The target is the zinc-finger of transposase IS204/IS1001/IS1096/IS1165.

Target sequence: MDSVISSLGGNYTISRIQNKEGMIVYHIGSELDELECPYCGRKTGKVHSYHSREIQDLPVSNQKTILIVATRKMQCLNQECSHKYFSEQHPFATSNARKTNRLVDRILKMSSEVSSVCSSKLLKGENISVGKSTICSMLKKNACNCG

Starting minibinder: GEEDLDDARDAIFWLMFQAQIGNDRAIRDPLDVLESPDQRRALREAAEEARRRYGGESERIREALDRLLRILSQ

Co-folded model of the target and the binder:
């Protein structure tokens, strides 16, 4: 089983793999027809809008790896819910993140050993793109997760 | 407008994903979300763009986009 697929969860499928100069791009999406509203718990299949999210993941085959994730903004149909809409959440990345949780974990682990400038250079050698200012921001936000 | 085209491209990306996994019923999914005449024009443009870029790589994608374009031409 491809390690990319196993890390995404059982309801995600790779629909297309594209090799570009220096990187691999995976086009993925959830096979679920209905999603659970995080605010009220009721399921809905009603899509308000579609989006695609570009998310960097750990390298595959020594190449920079990008996930292009088919993503939905759902309409909650529960009239008693305080929210009309919610964005599809993906278990491998937080909302608005441009890196998977496991890539962030790898970056933070490297950065616990060396400076952000050094970490950025070393990670580039492993085909992970992240700048020193981004690393500094991650360290501030995830101090309790460095443990 | 440009926002309509971006929305249409995202809906076409969803359609292409569904086509690749064999979900033939998803052909109309973009139509259920993009209903206004301006949105439908943007959807046609996005579908034609995707057809040019990806139609040679996947018969499933090509066929799904052709079906959607036929619907949009009615």
């Amino acid at each position: 089983m491809d390690s990319v697929i196993s890390s995404l969860g059982g309801n995600y499928t790779i629909s297309r793999i594209q090799n570009k100069e220096g990187m691999i791009v995976y086009h993925i999406g959830s096979e679920l027809d209905e999603l659970e509203c995080p605010y009220c718990g009721r399921k809905t299949g009603k899509v308000h809008s579609y989006h695609s999210r570009e998310i960097q993941d750990l390298p595959v085959s020594n190449q920079k790896t990008i996930l292009i994730v088919a993503t939905r903004k759902m309409q909650c149909l529960n009239q008693e819910c305080s929210h009309k809409y919610f964005s599809e959440q993906h278990p491998f990345a937080t909302s608005n993140a441009r890196k998977t949780n496991r890539l962030v974990d790898r970056i933070l682990k490297m950065s616990s050993e060396v400076s952000s400038v050094c970490s950025s250079k070393l990670l580039k050698g492993e085909n992970i793109s992240v700048g020193k200012s981004t690393i500094c921001s991650m360290l501030k936000k995830n101090a309790c997760n460095c443990g | 407008g440009e926002e309509d085209l971006d929305d249409a491209r995202d809906a076409i990306f969803w359609l292409m994903f569904q086509a690749q996994i064999g979900n033939d019923r998803a052909i109309r999914d973009p139509l259920d979300v993009l209903e206004s005449p301006d949105q439908r024009r943007a959807l046609r443009e996005a579908a034609e763009e995707a057809r040019r870029r990806y139609g040679g790589e996947s018969e499933r994608i090509r066929e799904a986009l052709d079906r959607l374009l036929r619907i949009l031409s009615q």

All structures and binding effects described here are computed predictions, not measurements.

## F17V

Is the F17V variant a poorer binder than the starting design? Yes, it is predicted to be far poorer. From the binder's first helix, F17 lies across target strand residues T13, S15, I28, G29 and S30. With the much smaller valine, no reliable complex emerges, suggesting that the starting sequence depends on the ring's broad surface. The starting design remains the running best.

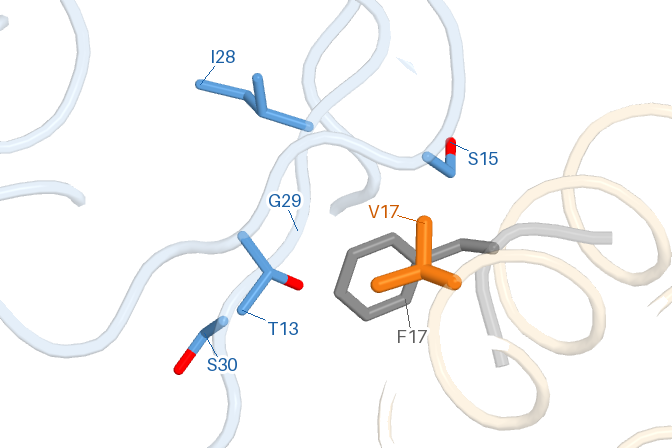
F17V, with the old side chain in gray, the new one in orange, and target residues T13, S15, I28, G29 and S30 in blue. Dashes in these pictures mark polar contacts in a single prediction; a bond that most other predictions lack is treated as absent in the text.

## P30I

Does P30I affect how the binder binds the target? It seems to: predicted binding improves. The proline, in the binder's second helix, makes no lasting contact, whereas isoleucine rests against target Y50. Binder A11 also reaches Y50, and binder D10 now meets target S52 and hydrogen-bonds to its backbone. Isoleucine offers the tyrosine ring a hydrophobic partner, and removing proline may also help the helix. P30I is carried forward.

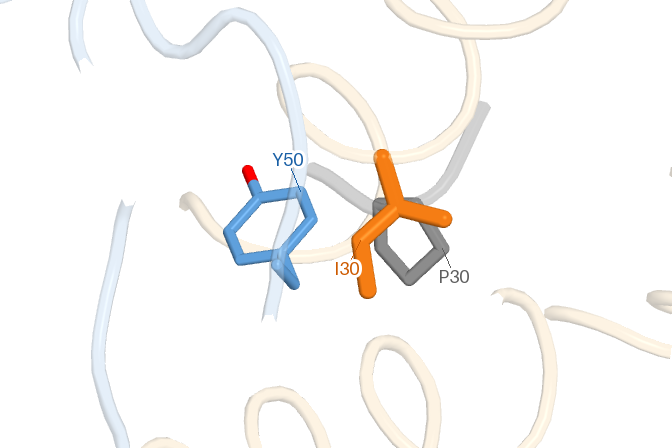
P30I beside target Y50.

## L34F

Should L34F be considered a downgrade from the running best? No, it is a predicted upgrade. Leucine at this binder loop position has no consistent contact, and phenylalanine only grazes target Y50. A second aromatic ring may suit the tyrosine's surroundings, but so faint a contact hardly explains the gain. L34F joins P30I in the running best.

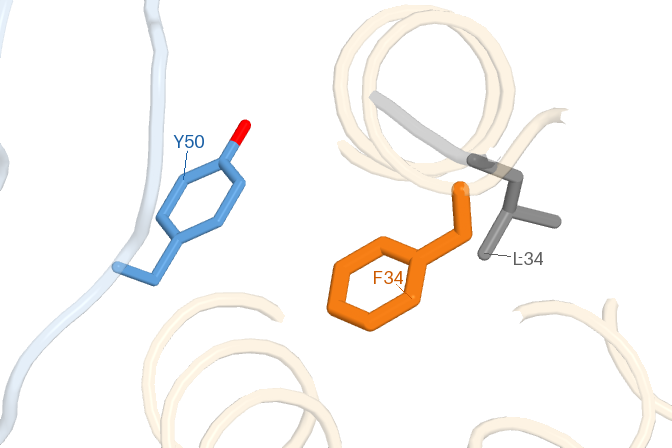
L34F with target Y50.

## V33F

Is the V33F variant a poorer binder than the running best? Yes, far poorer in the prediction. V33, in the binder's second helix, nestles against target H48 and Y50. With phenylalanine there, the binder cannot be placed with confidence, perhaps because the ring needs more room than this spot offers. Valine stays.

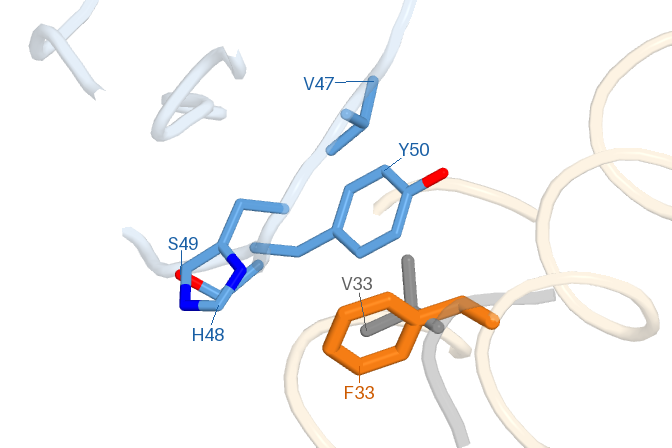
V33F near target V47, H48, S49 and Y50.

## F34E

Does F34E make a difference to binding? It seems to: modelled binding weakens sharply. Although the binder's loop phenylalanine only brushes target Y50, glutamate leaves no convincing bound arrangement. That light contact is an incomplete explanation, and the ring may also support the binder's own structure in a way that a charged group cannot. F34 is kept.

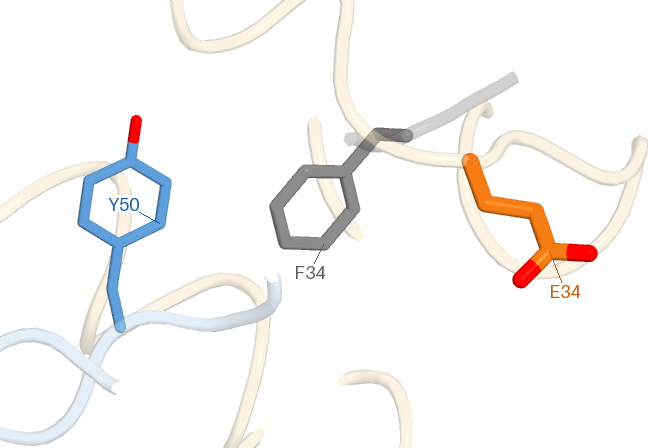
F34E laid onto the earlier design's pose, with target Y50.

## R25K

Should we count R25K as a downgrade? No, it is predicted to be essentially a lateral move. R25, in the binder's second helix, forms a salt bridge with target D33. Lysine keeps the positive charge but scarcely reaches the aspartate, so this particular bridge appears to add little. The running best keeps arginine.

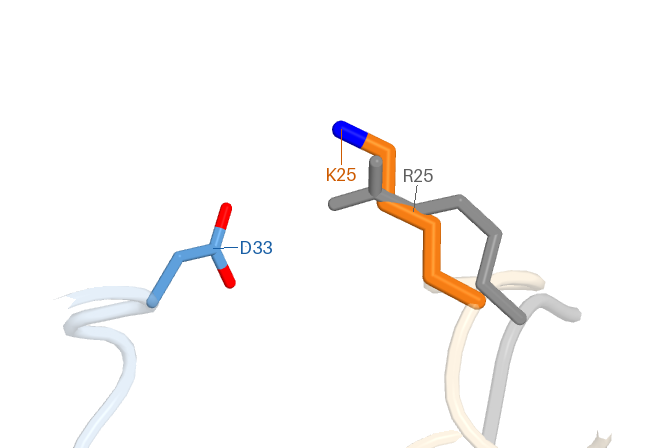
R25K beside target D33.

## F17D

Does the F17D variant bind more poorly than the running best? Yes, it is expected to bind far more poorly. The first-helix ring covers target S15, I28 and G29, and aspartate yields no dependable complex. A likely reason is the cost of taking a carboxylate out of water to press it against this uncharged patch. The substitution is dropped.

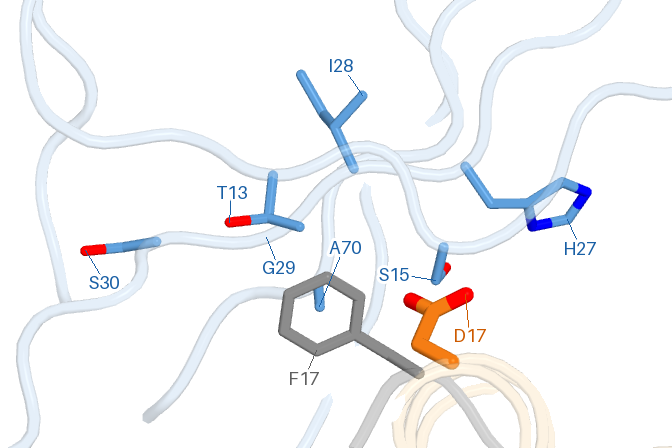
F17D among target residues including S15, I28 and G29.

## F17V with P30I+L34F

Does F17V affect binding now that P30I+L34F is in place? It seems to: predicted binding improves greatly. Valine keeps contact with target S15 and G29 while giving up I28. Along the same helix, binder F13 gains target V69, binder Q18 hydrogen-bonds to the backbone of target S30, and binder W14 loses target A70.

This same substitution is strongly unfavorable in the starting design. One reading is that, with the binder better supported around target Y50, a smaller side chain lets the first helix settle more snugly onto the strands. The running best is now F17V+P30I+L34F.

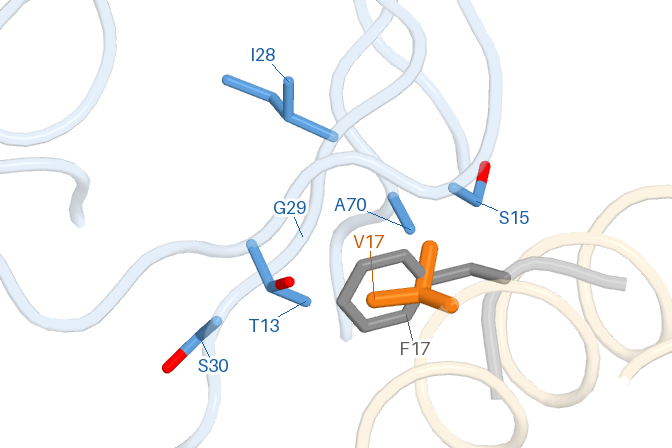
F17V with target T13, S15, I28, G29, S30 and A70.

## Q20E

Is Q20E a step down from the running best? Yes, a large one by prediction. Q20, in the binder's first helix, touches target S15 and hydrogen-bonds to its backbone. Glutamate has nearly the same shape, but it is charged and cannot donate a hydrogen bond. Either difference could explain why no clear binding mode remains. Glutamine stays.

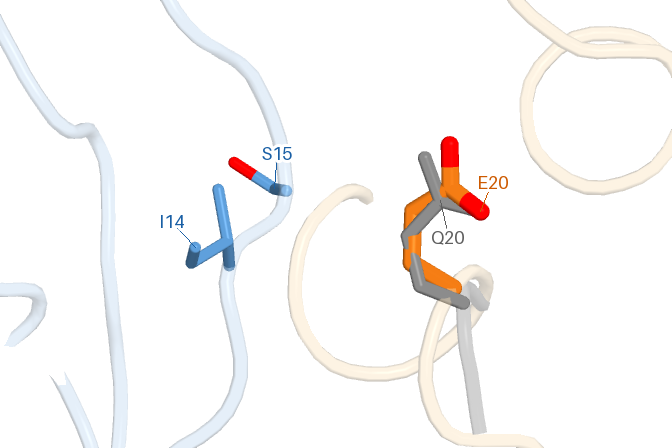
Q20E laid onto the earlier design's pose, with target I14 and S15.

## A11I

Is the A11I variant a poorer binder? Yes, it is computed to be much poorer. The methyl group of A11, on the binder's first helix, sits against target Y50. Isoleucine leaves the binder's placement uncertain, plausibly because its branched bulk crowds a tyrosine that already has close neighbors. Alanine is retained.

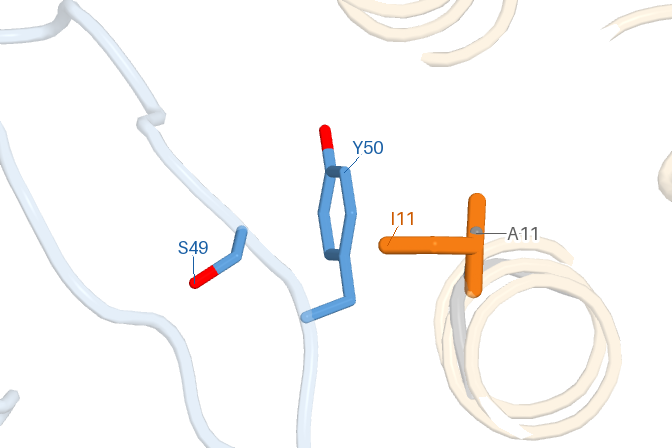
A11I overlaid on the earlier design's pose, near target S49 and Y50.

## V33Q

Does V33Q change how the binder holds the target? It seems to: predicted binding becomes much weaker. In the running best, this second-helix valine contacts target V47, H48 and Y50. Glutamine instead hydrogen-bonds to the backbone of target G45 and V47 and leans on K46.

The binder shifts, so its D10 loses a hydrogen bond to target S52 and its F13 leaves target H27 and S52. The new polar contacts apparently do not repay those losses, and V33 stays.

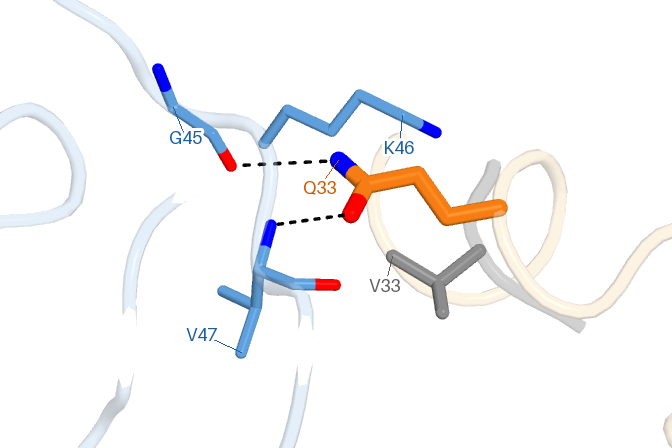
V33Q with target G45, K46 and V47, the old binder laid onto the new pose.

## F13I

Should F13I be regarded as a downgrade? Yes, a steep predicted downgrade. From the binder's first helix, F13 spreads over target strand residues H27, S52, I68, V69 and A70. Isoleucine is also hydrophobic, yet gives no trustworthy complex, probably because its shorter, branched shape cannot span that surface. F13 remains.

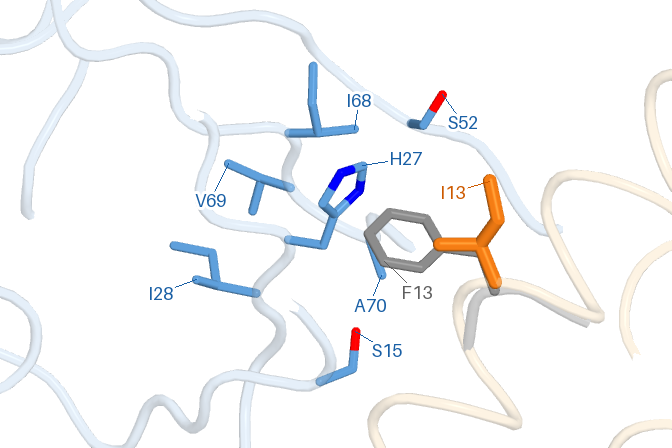
F13I laid onto the earlier design's pose, among target residues including H27, S52, I68, V69 and A70.

## Y54F

Is the Y54F variant a poorer binder than the running best? Yes, far poorer as modelled. Y54, in the binder's third helix, lies against target R16, while phenylalanine ends up against target K109 and E113. Only a hydroxyl is removed, so that group may help hold the original arrangement, though the contacts do not show how. Tyrosine is kept.

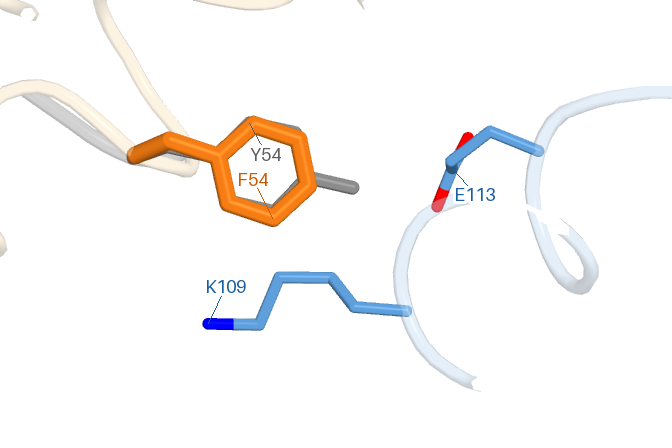
Y54F with target K109 and E113, the old binder laid onto the new pose.

## F34K

Does F34K affect binding? It seems to: computed binding falls a long way. In the running best, the binder's loop residue F34 rests on target Y50, and with lysine the complex is no longer well defined. Since glutamate fares similarly, losing the hydrophobic ring probably matters more than the sign of the charge. F34 stays.

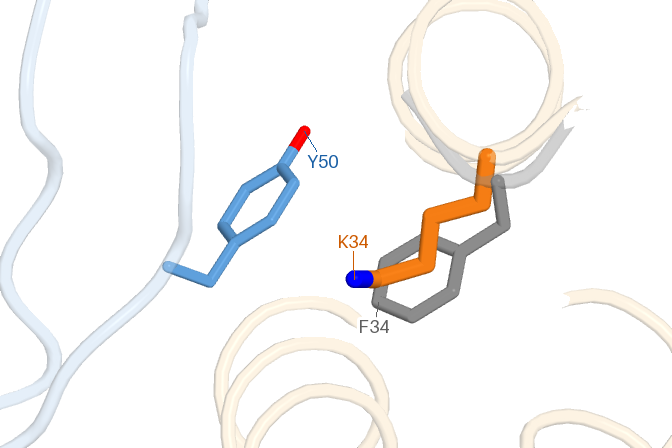
F34K overlaid on the earlier design's pose, beside target Y50.

## W14E

Would W14E be a downgrade from the running best? Yes, a major one in the prediction. W14, on the binder's first helix, lies against target Y50 and R72. Glutamate could in principle pair with the arginine, but no credible complex forms. The broad indole likely suits both flat target side chains better than a small charged group does, and tryptophan is retained.

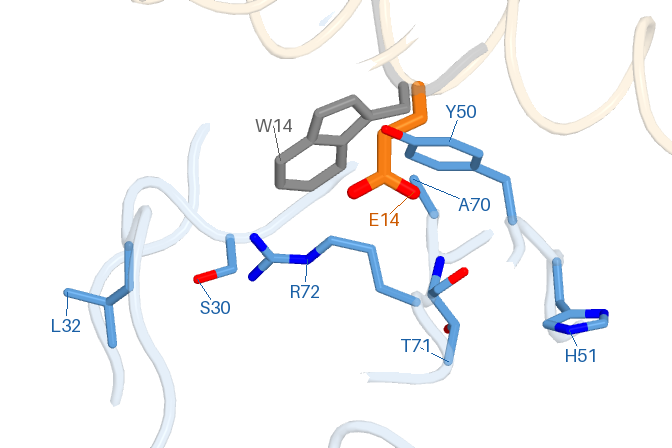
W14E laid onto the earlier design's pose, with target residues including Y50, A70 and R72.

## V33L

Does the V33L variant bind more poorly? Yes, it is predicted to bind far more poorly. Leucine preserves the hydrophobic character of the second-helix valine that meets target V47, H48 and Y50, yet the binder finds no settled position. Together with phenylalanine and glutamine, this points to a site with little room for a longer side chain. Valine stays.

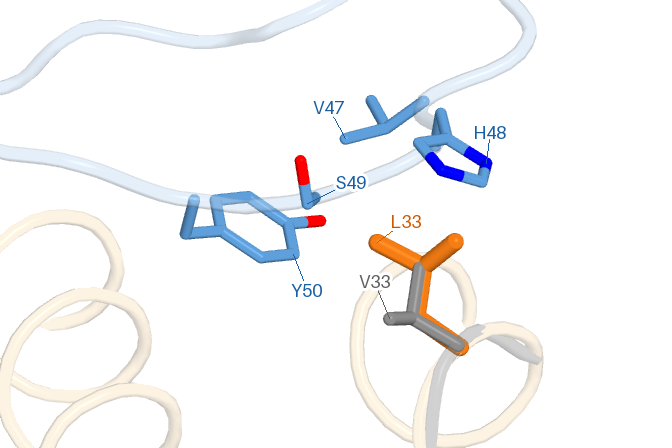
V33L laid onto the earlier design's pose, near target V47, H48, S49 and Y50.

## F13L

Does F13L matter for binding? It seems to: expected binding weakens greatly. Replacing the first-helix ring that covers target H27, S52, I68, V69 and A70 again leaves the complex unresolved. Leucine branches farther from the backbone than isoleucine, so their shared problem is likely the missing flat ring. F13 is kept.

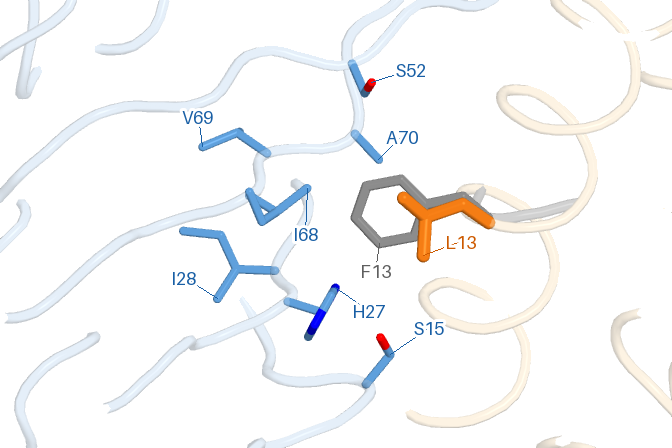
F13L overlaid on the earlier design's pose, with target residues including H27, S52, I68, V69 and A70.

## I30N

Should I30N be considered a downgrade? Yes, a large predicted one. In the binder's second helix, asparagine trades isoleucine's nonpolar contact with target Y50 for a hydrogen bond, and also touches target V47. Binder W14 gains target D33 and A70, plus a hydrogen bond to the backbone of target S30.

However, binder D10 loses its hydrogen bond to target S52, and binder F13 loses target H27 and S52. The same losses accompany V33Q, suggesting that these contacts outweigh the new ones. I30 stays.

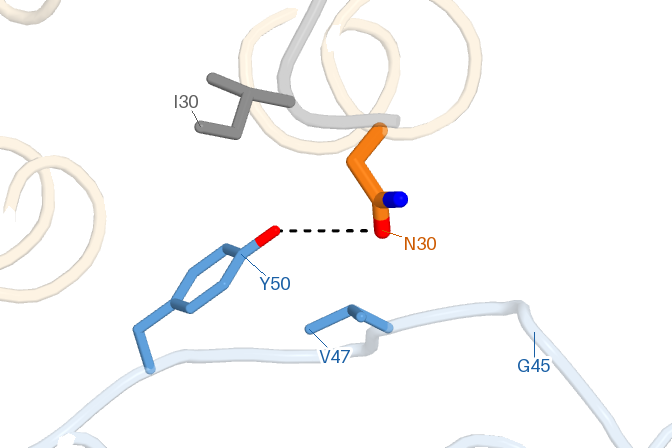
I30N with target G45, V47 and Y50, the old binder laid onto the new pose.

## N23L

Is the N23L variant a poorer binder than the running best? Yes, it is predicted to be poorer. N23, in a binder loop, hydrogen-bonds to target D33, whereas leucine finds no stable partner. Binder Q20 also loses its hydrogen bond to the backbone of target S15. Binder W14, V17 and I61 pick up target A70, I28 and R16, respectively, but this apparently does not offset the lost hydrogen bonds. Asparagine remains.

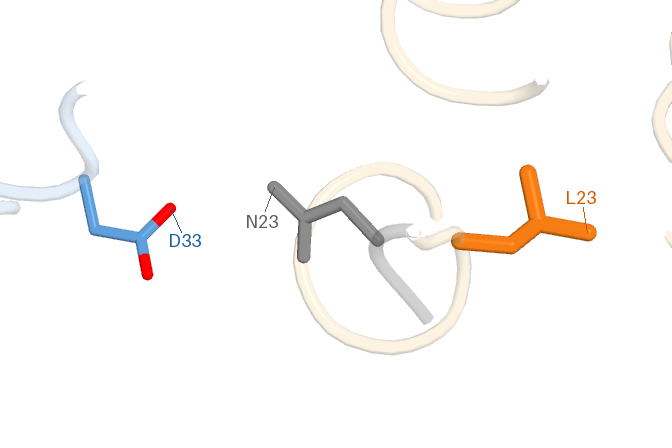
N23L beside target D33.

## What this target wants

The best design overall is F17V+P30I+L34F, which has a confidently modelled interface and is predicted to bind far better than the start.

Final sequence: GEEDLDDARDAIFWLMVQAQIGNDRAIRDILDVFESPDQRRALREAAEEARRRYGGESERIREALDRLLRILSQ

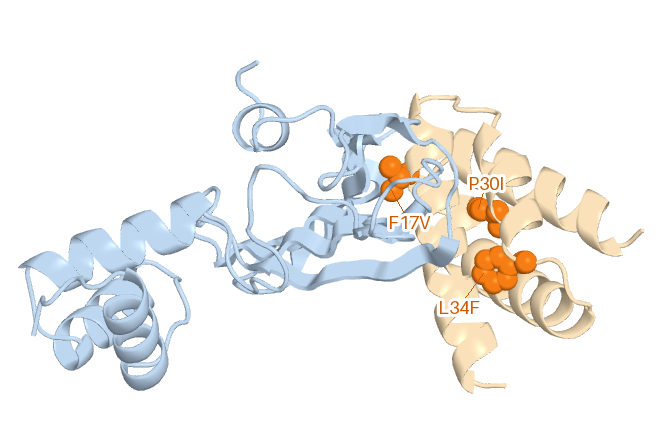
The final complex, with the target in pale blue, the binder in pale orange and the side chains of F17V+P30I+L34F as orange spheres.

The predictions favor a closely fitted hydrophobic cluster around target Y50: a small A11, a broad W14, a nonpolar I30, a compact V33 and an aromatic F34 on the binder. On the neighboring strands, they favor the ring of binder F13 across target H27, S52, I68, V69 and A70. Valine is preferred at binder position 17, against target S15 and G29, but only in the background carrying P30I+L34F.

Around this core, the favored design hydrogen-bonds binder D10 to target S52, binder Q18 and Q20 to the backbones of target S30 and S15, and binder N23 to target D33. Binder Y54 rests on target R16, which also forms a salt bridge with binder E57. The binder's D10, Q18 and E57 are not tested by substitution, while its position 25 accepts arginine or lysine.

On the binder, the predictions argue against extra bulk at 11 or 33, aliphatic replacements at 13, negative charge at 14, 17 or 20, and either charge at 34. They also disfavor leucine at 23, removing the hydroxyl at 54, and trading hydrophobic contact at 30 or 33 for new hydrogen bonds.